Interviewer: The target is an EthD domain-containing protein from Knufia, possibly just one domain of it: MPNRLLILGVRKEGMTPAAFKDYYETVHIPLMKKLSGDKFPVSHHRRYSLRTGAPGENVPYDVVAEIVYRDQEHMQAHSALLSSEENQQKVMEDCMNFLDLSKTLNIVVEEDFETLGSTS

The starting design is a 91-residue minibinder: MKKKKAFAAAIALAAAIIKMVLNYILKNKKNKNPKLSKKFLKRAIKTLKNDIDYAKEYGDKEQKKELKKLLKKAEKALKKVEEEEEEEEEE

Where does it sit?

Designer: Its first helix runs from the target's Met1 and Pro2, across strand residues Leu5, Asn106 and Val108, to a helical patch around Met92. Its second meets the target's Met96 and the loop at Leu101 and Ser102. Every structure and binding effect here is computed, not measured.

Interviewer: The binder's Ala9 rests on target Pro2, and Ala16 grazes target Ser79. Do glycine in place of Ala9 and histidine in place of Ala16 enhance predicted affinity?

Designer: No, it is greatly diminished, with no reliable pose. Glycine may weaken the helix, or histidine may crowd the interface.

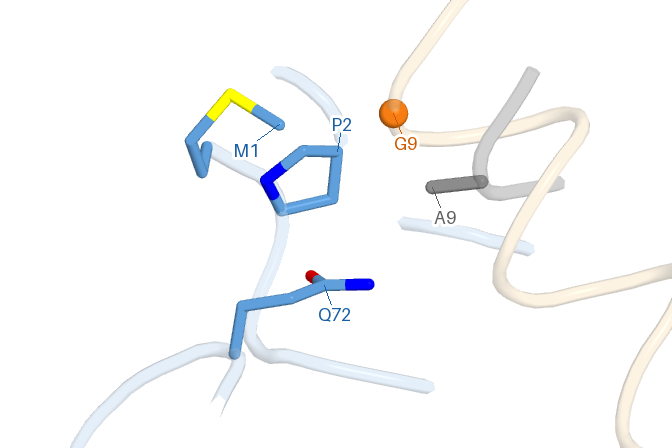
Glycine in place of Ala9 near Met1, Pro2 and Gln72, with old side chain gray, new orange and target residues blue. Here and below, any dashes link polar atoms that lie close in one sampled model; the text counts only contacts that most of the models share.

Interviewer: Ala6 touches target Pro2, and Phe40 target Leu101 and Ser102. Are isoleucine in place of Ala6, glycine in place of Ala16 and asparagine in place of Phe40 an upgrade?

Designer: No, a large predicted downgrade, without a convincing pose. Losing the ring against Leu101 is one plausible cause.

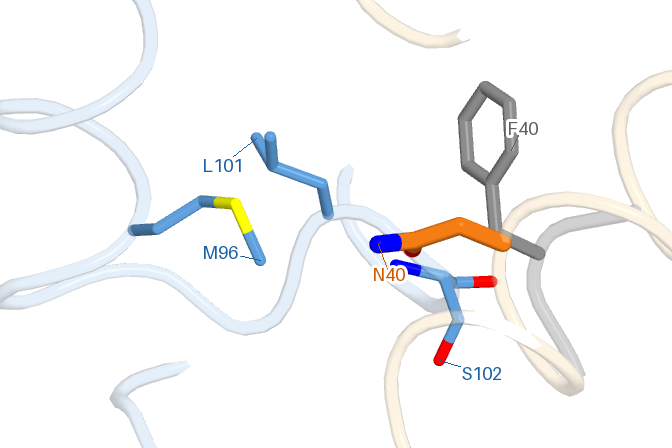
Asparagine in place of Phe40, near target Met96, Leu101 and Ser102.

Interviewer: Val21 contacts target Met92. What is expected from isoleucine in place of Val21 and tyrosine in place of Phe40?

Designer: Predicted binding is about the same, so neither stays. Isoleucine also reaches target Leu101, and tyrosine keeps phenylalanine's partners, as suits conservative mutations.

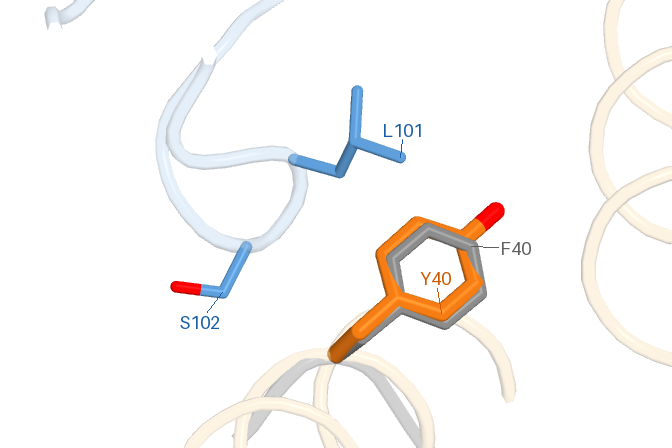
Tyrosine in place of Phe40, beside target Leu101 and Ser102.

Interviewer: Lys39 brushes target Ser102. Do arginine in place of Ala6 and tyrosine in place of Lys39 enhance modelled affinity?

Designer: No, predicted affinity is diminished and the pose is uncertain, leaving the cause unclear.

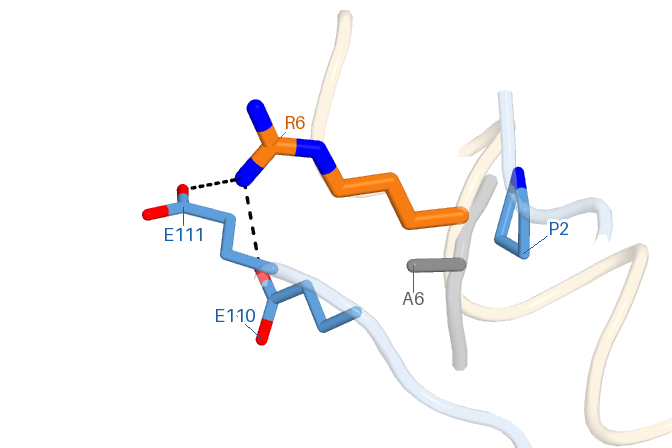
Arginine in place of Ala6, near target Pro2, Glu110 and Glu111.

Interviewer: Lys19 and Lys38 have no lasting target contacts. Is arginine in place of each, with tyrosine in place of Phe40, an upgrade?

Designer: Yes, a predicted upgrade, and this becomes the working design. The contacts don't explain it: the arginines gain none, Tyr40 keeps the same partners, and binder Leu36 loses target Ser102.

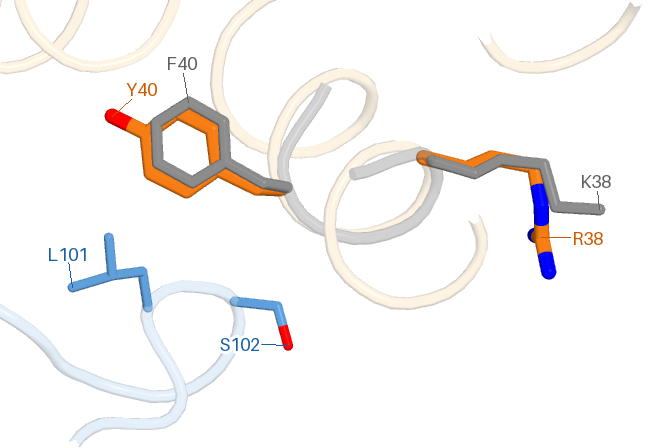
Tyrosine in place of Phe40 and arginine in place of Lys38, with target Leu101 and Ser102.

Interviewer: Tyr24 lies against target Gln89, Met92, Glu93 and Met96, while Arg43 hydrogen-bonds to the target backbone at Leu101, Ser102 and Thr104. What about phenylalanine in place of both, plus serine in place of Lys39?

Designer: Binding is predicted to be much weaker. Phe24 keeps its neighbors and Ser39 grazes target Ser102, but Phe43 trades the hydrogen bonds for packing on target Leu105. Losing polar groups may be the cost.

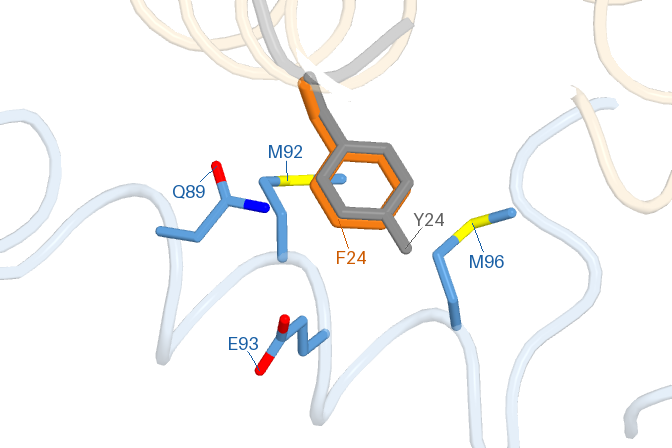
Phenylalanine in place of Tyr24, among target Gln89, Met92, Glu93 and Met96.

Interviewer: Met20 nestles among target Ser83, Gln88, Val91 and Met92, and Leu36 against target Met96 and Asp100. Do glutamate in place of Met20, glutamine in place of Leu36 and histidine in place of Tyr40 enhance computed affinity?

Designer: No, the prediction falls sharply, with no dependable pose. Three packing residues become more polar, probably a poor match for these greasy patches.

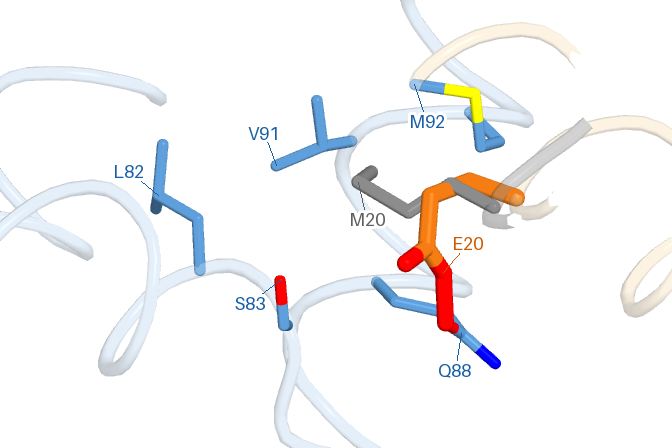
Glutamate in place of Met20, near target Leu82, Ser83, Gln88, Val91 and Met92.

Interviewer: Ile17 sits on target Asn106. Are leucine in place of Ile17 and phenylalanine in place of Tyr40 an upgrade?

Designer: No, a predicted downgrade, although both keep their partners and Leu36 regains target Ser102. Isoleucine's shape or tyrosine's hydroxyl may matter.

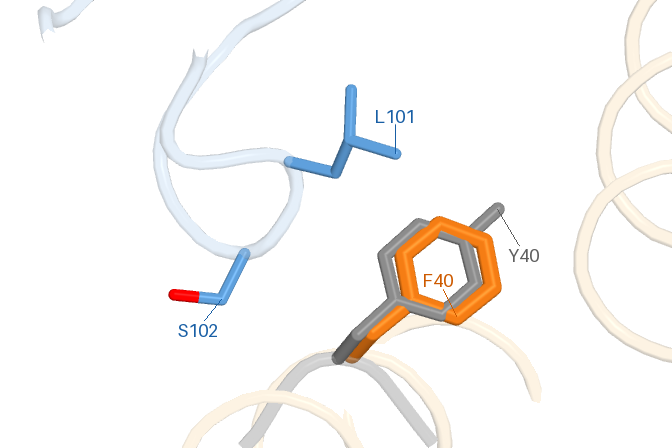
Phenylalanine in place of Tyr40, beside target Leu101 and Ser102.

Interviewer: What is expected from phenylalanine in place of Tyr24, on the helical patch, and arginine in place of Tyr40, on the loop?

Designer: Predicted binding is far weaker, and no pose is trustworthy. Arginine may substitute poorly for a ring, though both variants with Phe24 fare badly.

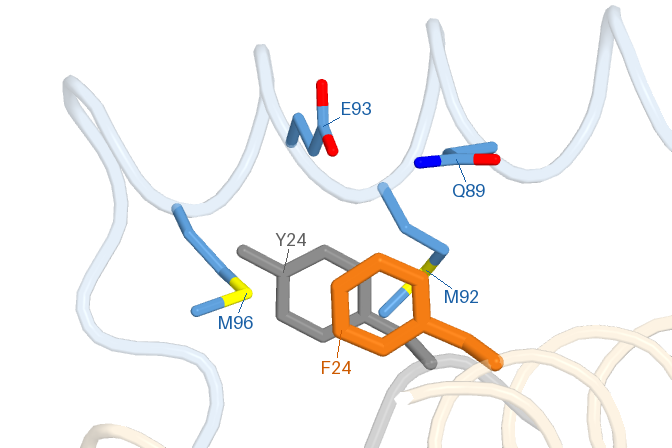
Phenylalanine in place of Tyr24, near target Gln89, Met92, Glu93 and Met96.

Interviewer: Do methionine in place of Ala6, on target Pro2, and tyrosine in place of Arg43, which hydrogen-bonds to the target backbone, enhance modelled affinity?

Designer: Yes, predicted affinity is enhanced, and both join the working design. Met6 adds target Glu110, and Tyr43 leans on target Ser102. Lys39 now forms a salt bridge with target Asp100, while Tyr40 gains target Met96 and a hydrogen bond to Leu101's backbone. These gains may outweigh arginine's lost bonds and the contacts Tyr24 and Leu36 each give up.

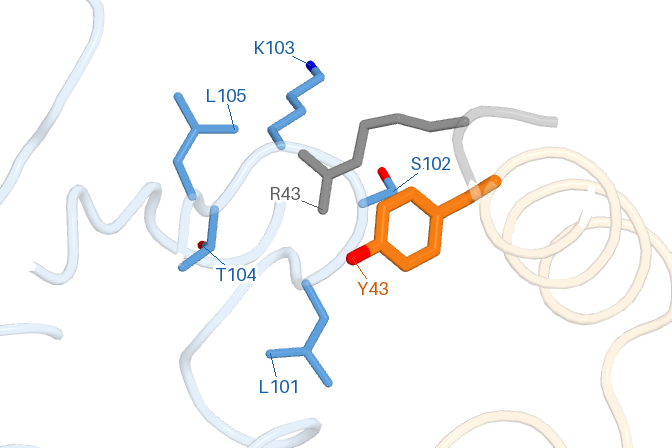
Tyrosine in place of Arg43, along the target's Leu101 to Leu105.

Interviewer: Lys3 skims target Glu110, and Ala10 touches target Val108. Is serine in place of each an upgrade?

Designer: No, a predicted downgrade. Ser3 loses its contact, Ser10 stays on Val108, and Leu36 slips off target Met96. A hydroxyl may suit valine's nonpolar surface poorly.

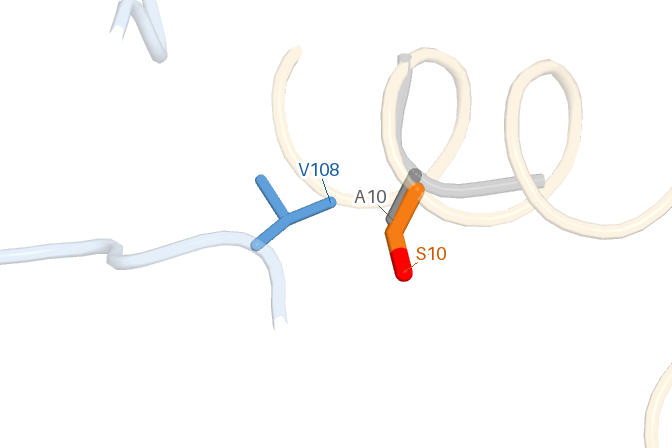
Serine in place of Ala10, against target Val108.

Interviewer: Leu36 rests on target Met96, while Leu70, in the third helix, has no stable target contact. What about isoleucine in place of Leu36 and valine in place of Leu70?

Designer: Binding is expected to be greatly diminished. Ile36 hardly reaches Met96, and Val70 stays clear of the target. Both branch near the backbone, which could disturb the helices' packing.

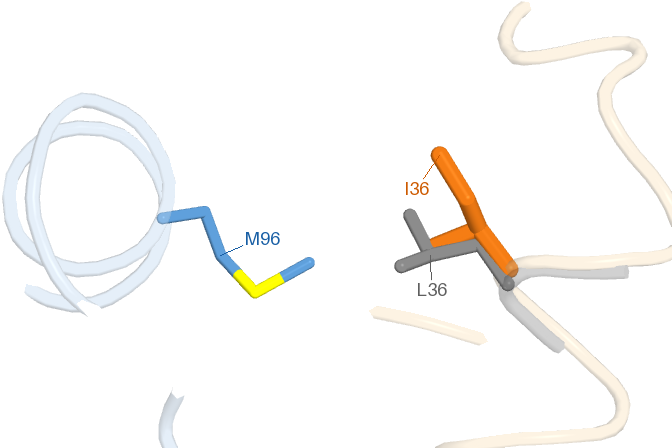
Isoleucine in place of Leu36, near target Met96.

Interviewer: Tyr43 covers target Ser102, and Gln63 lacks a regular target partner. Do serine in place of Lys3, lysine in place of Tyr43 and leucine in place of Gln63 enhance computed affinity?

Designer: No, predicted affinity is diminished. Ser3 and Leu63 engage little or nothing. Lys43 hydrogen-bonds to target Ser102's backbone, but Lys39's salt bridge disappears and Tyr24 leaves target Met96, perhaps costing more.

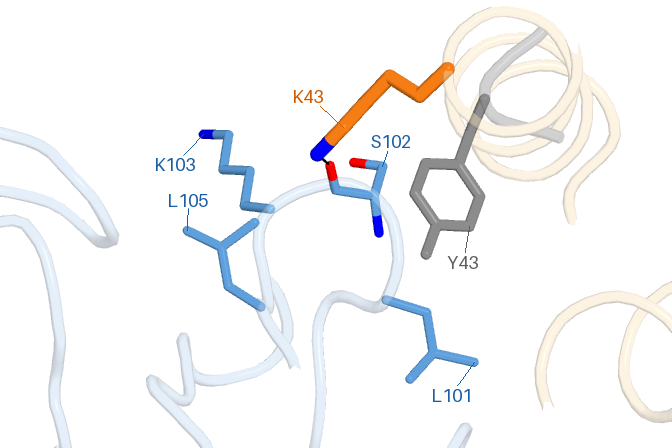
Lysine in place of Tyr43, near target Leu101, Ser102, Lys103 and Leu105.

Interviewer: Lys27 touches target Gln89. Are lysine in place of Ala16, arginine in place of Lys27 and phenylalanine in place of Leu36 an upgrade?

Designer: No, a predicted downgrade. Lys16 hydrogen-bonds to target Ser79 and Phe36 adds target Leu101, but Arg27 only skims Gln89. Binder Met20, Asn28 and Tyr40 each lose a contact, and Lys39 nears the like-charged target Lys103. The extra bulk may shift the binder.

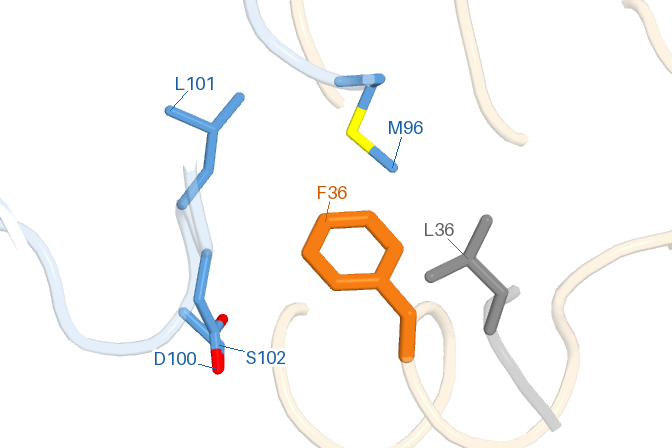
Phenylalanine in place of Leu36, near target Met96, Asp100, Leu101 and Ser102.

Interviewer: What is expected from threonine in place of Ala16, by target Ser79, and isoleucine in place of Val21, on target Met92?

Designer: Binding is predicted to improve, so both enter the working design. Thr16 lightly meets target Ser79 and Ser83, and Ile21 stays on Met92. Met6 gains target Met1, and Tyr40 hydrogen-bonds to target Asp100. Modest enlargement may improve the fit, though neither mutation is isolated.

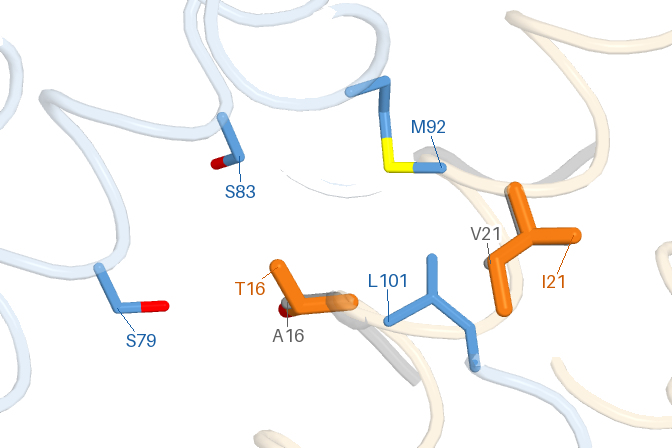
Isoleucine in place of Val21 and threonine in place of Ala16, with target Ser79, Ser83, Met92 and Leu101.

Interviewer: Lys5 contacts target Met1, Lys39 pairs with target Asp100, and Asp53 has no steady target contact. Does glutamate in place of both lysines, with lysine in place of Asp53, enhance modelled affinity?

Designer: No, predicted affinity drops steeply. Glu5 barely meets Met1, Lys53 gains nothing, and both the salt bridge and Tyr40's bond to Asp100 vanish. That aspartate probably repels Glu39.

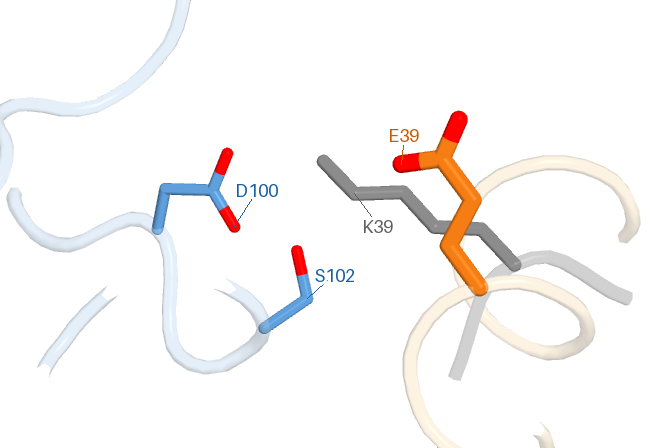
Glutamate in place of Lys39, near target Asp100 and Ser102.

Interviewer: Are methionine in place of Ile17, on target Asn106, and tyrosine in place of the salt-bridging Lys39 an upgrade?

Designer: No, a large predicted downgrade. Met17 scarcely reaches Asn106. Tyr39 packs and hydrogen-bonds with target Asp100 and Ser102, but Tyr40 loses its Asp100 bond. Neutral contacts may not replace the charge pair.

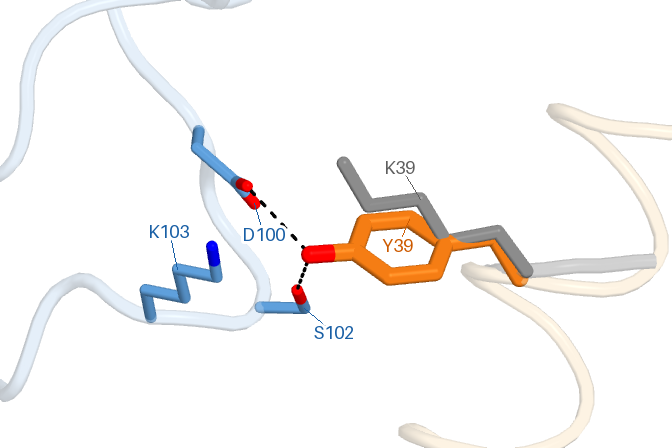
Tyrosine in place of Lys39, near target Asp100, Ser102 and Lys103.

Interviewer: What is expected from isoleucine in place of Ala9, on target Pro2, and lysine in place of Tyr43, on target Ser102?

Designer: Predicted binding is diminished. Ile9 adds target Met1 and Gln72, and Lys43 bonds to the target backbone at Ser102 and Thr104. Yet Lys39's salt bridge goes again, suggesting Tyr43 helps support that arrangement.

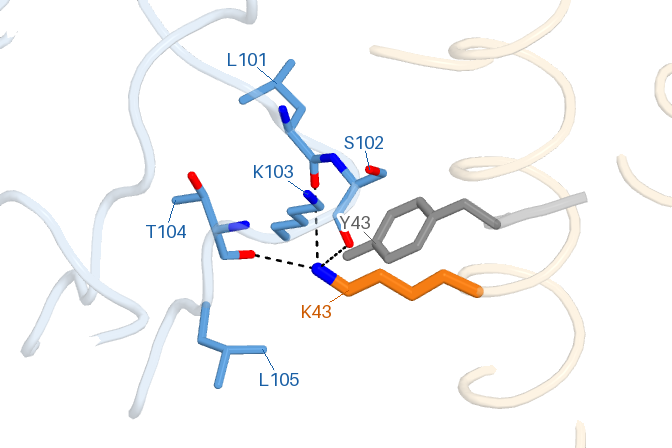
Lysine in place of Tyr43, along the target's Leu101 to Leu105.

Interviewer: Which design is best overall?

Designer: The one carrying Met6, Thr16, Arg19, Ile21, Arg38, Tyr40 and Tyr43. It has a confidently modelled interface and is predicted to bind far better than the start: MKKKKMFAAAIALAATIIRMILNYILKNKKNKNPKLSRKYLKYAIKTLKNDIDYAKEYGDKEQKKELKKLLKKAEKALKKVEEEEEEEEEE

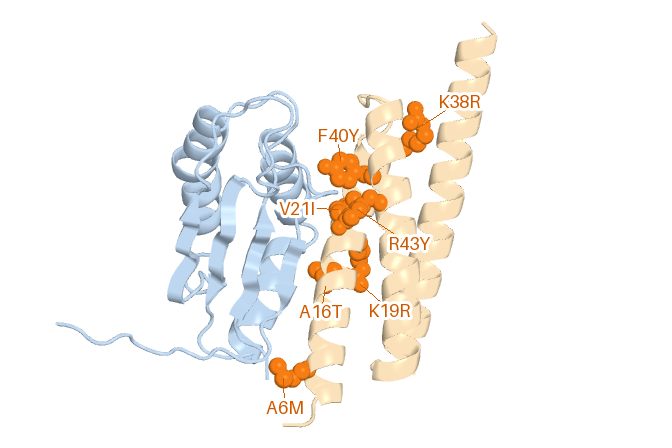
The final complex, target pale blue and binder pale orange, with changed side chains as orange spheres.

Interviewer: What does this target want from a binder?

Designer: The predictions favor a largely nonpolar first helix: Met6 and Ala9 at the target's N-terminus, Ala10, Leu13 and Ile17 on its strands, and Met20, Ile21 and Tyr24 around its Met92. Small Thr16 fits alongside, while Asn23 and Asn28 hydrogen-bond to the target's Gln88 and Gln89. On the second helix, they favor Leu36 against target Met96, a positive Lys39 facing target Asp100, and tyrosines at 40 and 43 along that loop.

They disfavor glycine in the first helix, polar replacements at 10, 20 and 36, reshaping Ile17 or Leu36, losing the ring at 40, and lysine at 43. Once the salt bridge forms, they also disfavor giving up Lys39's charge. Since mutations come in groups, each preference is an inference.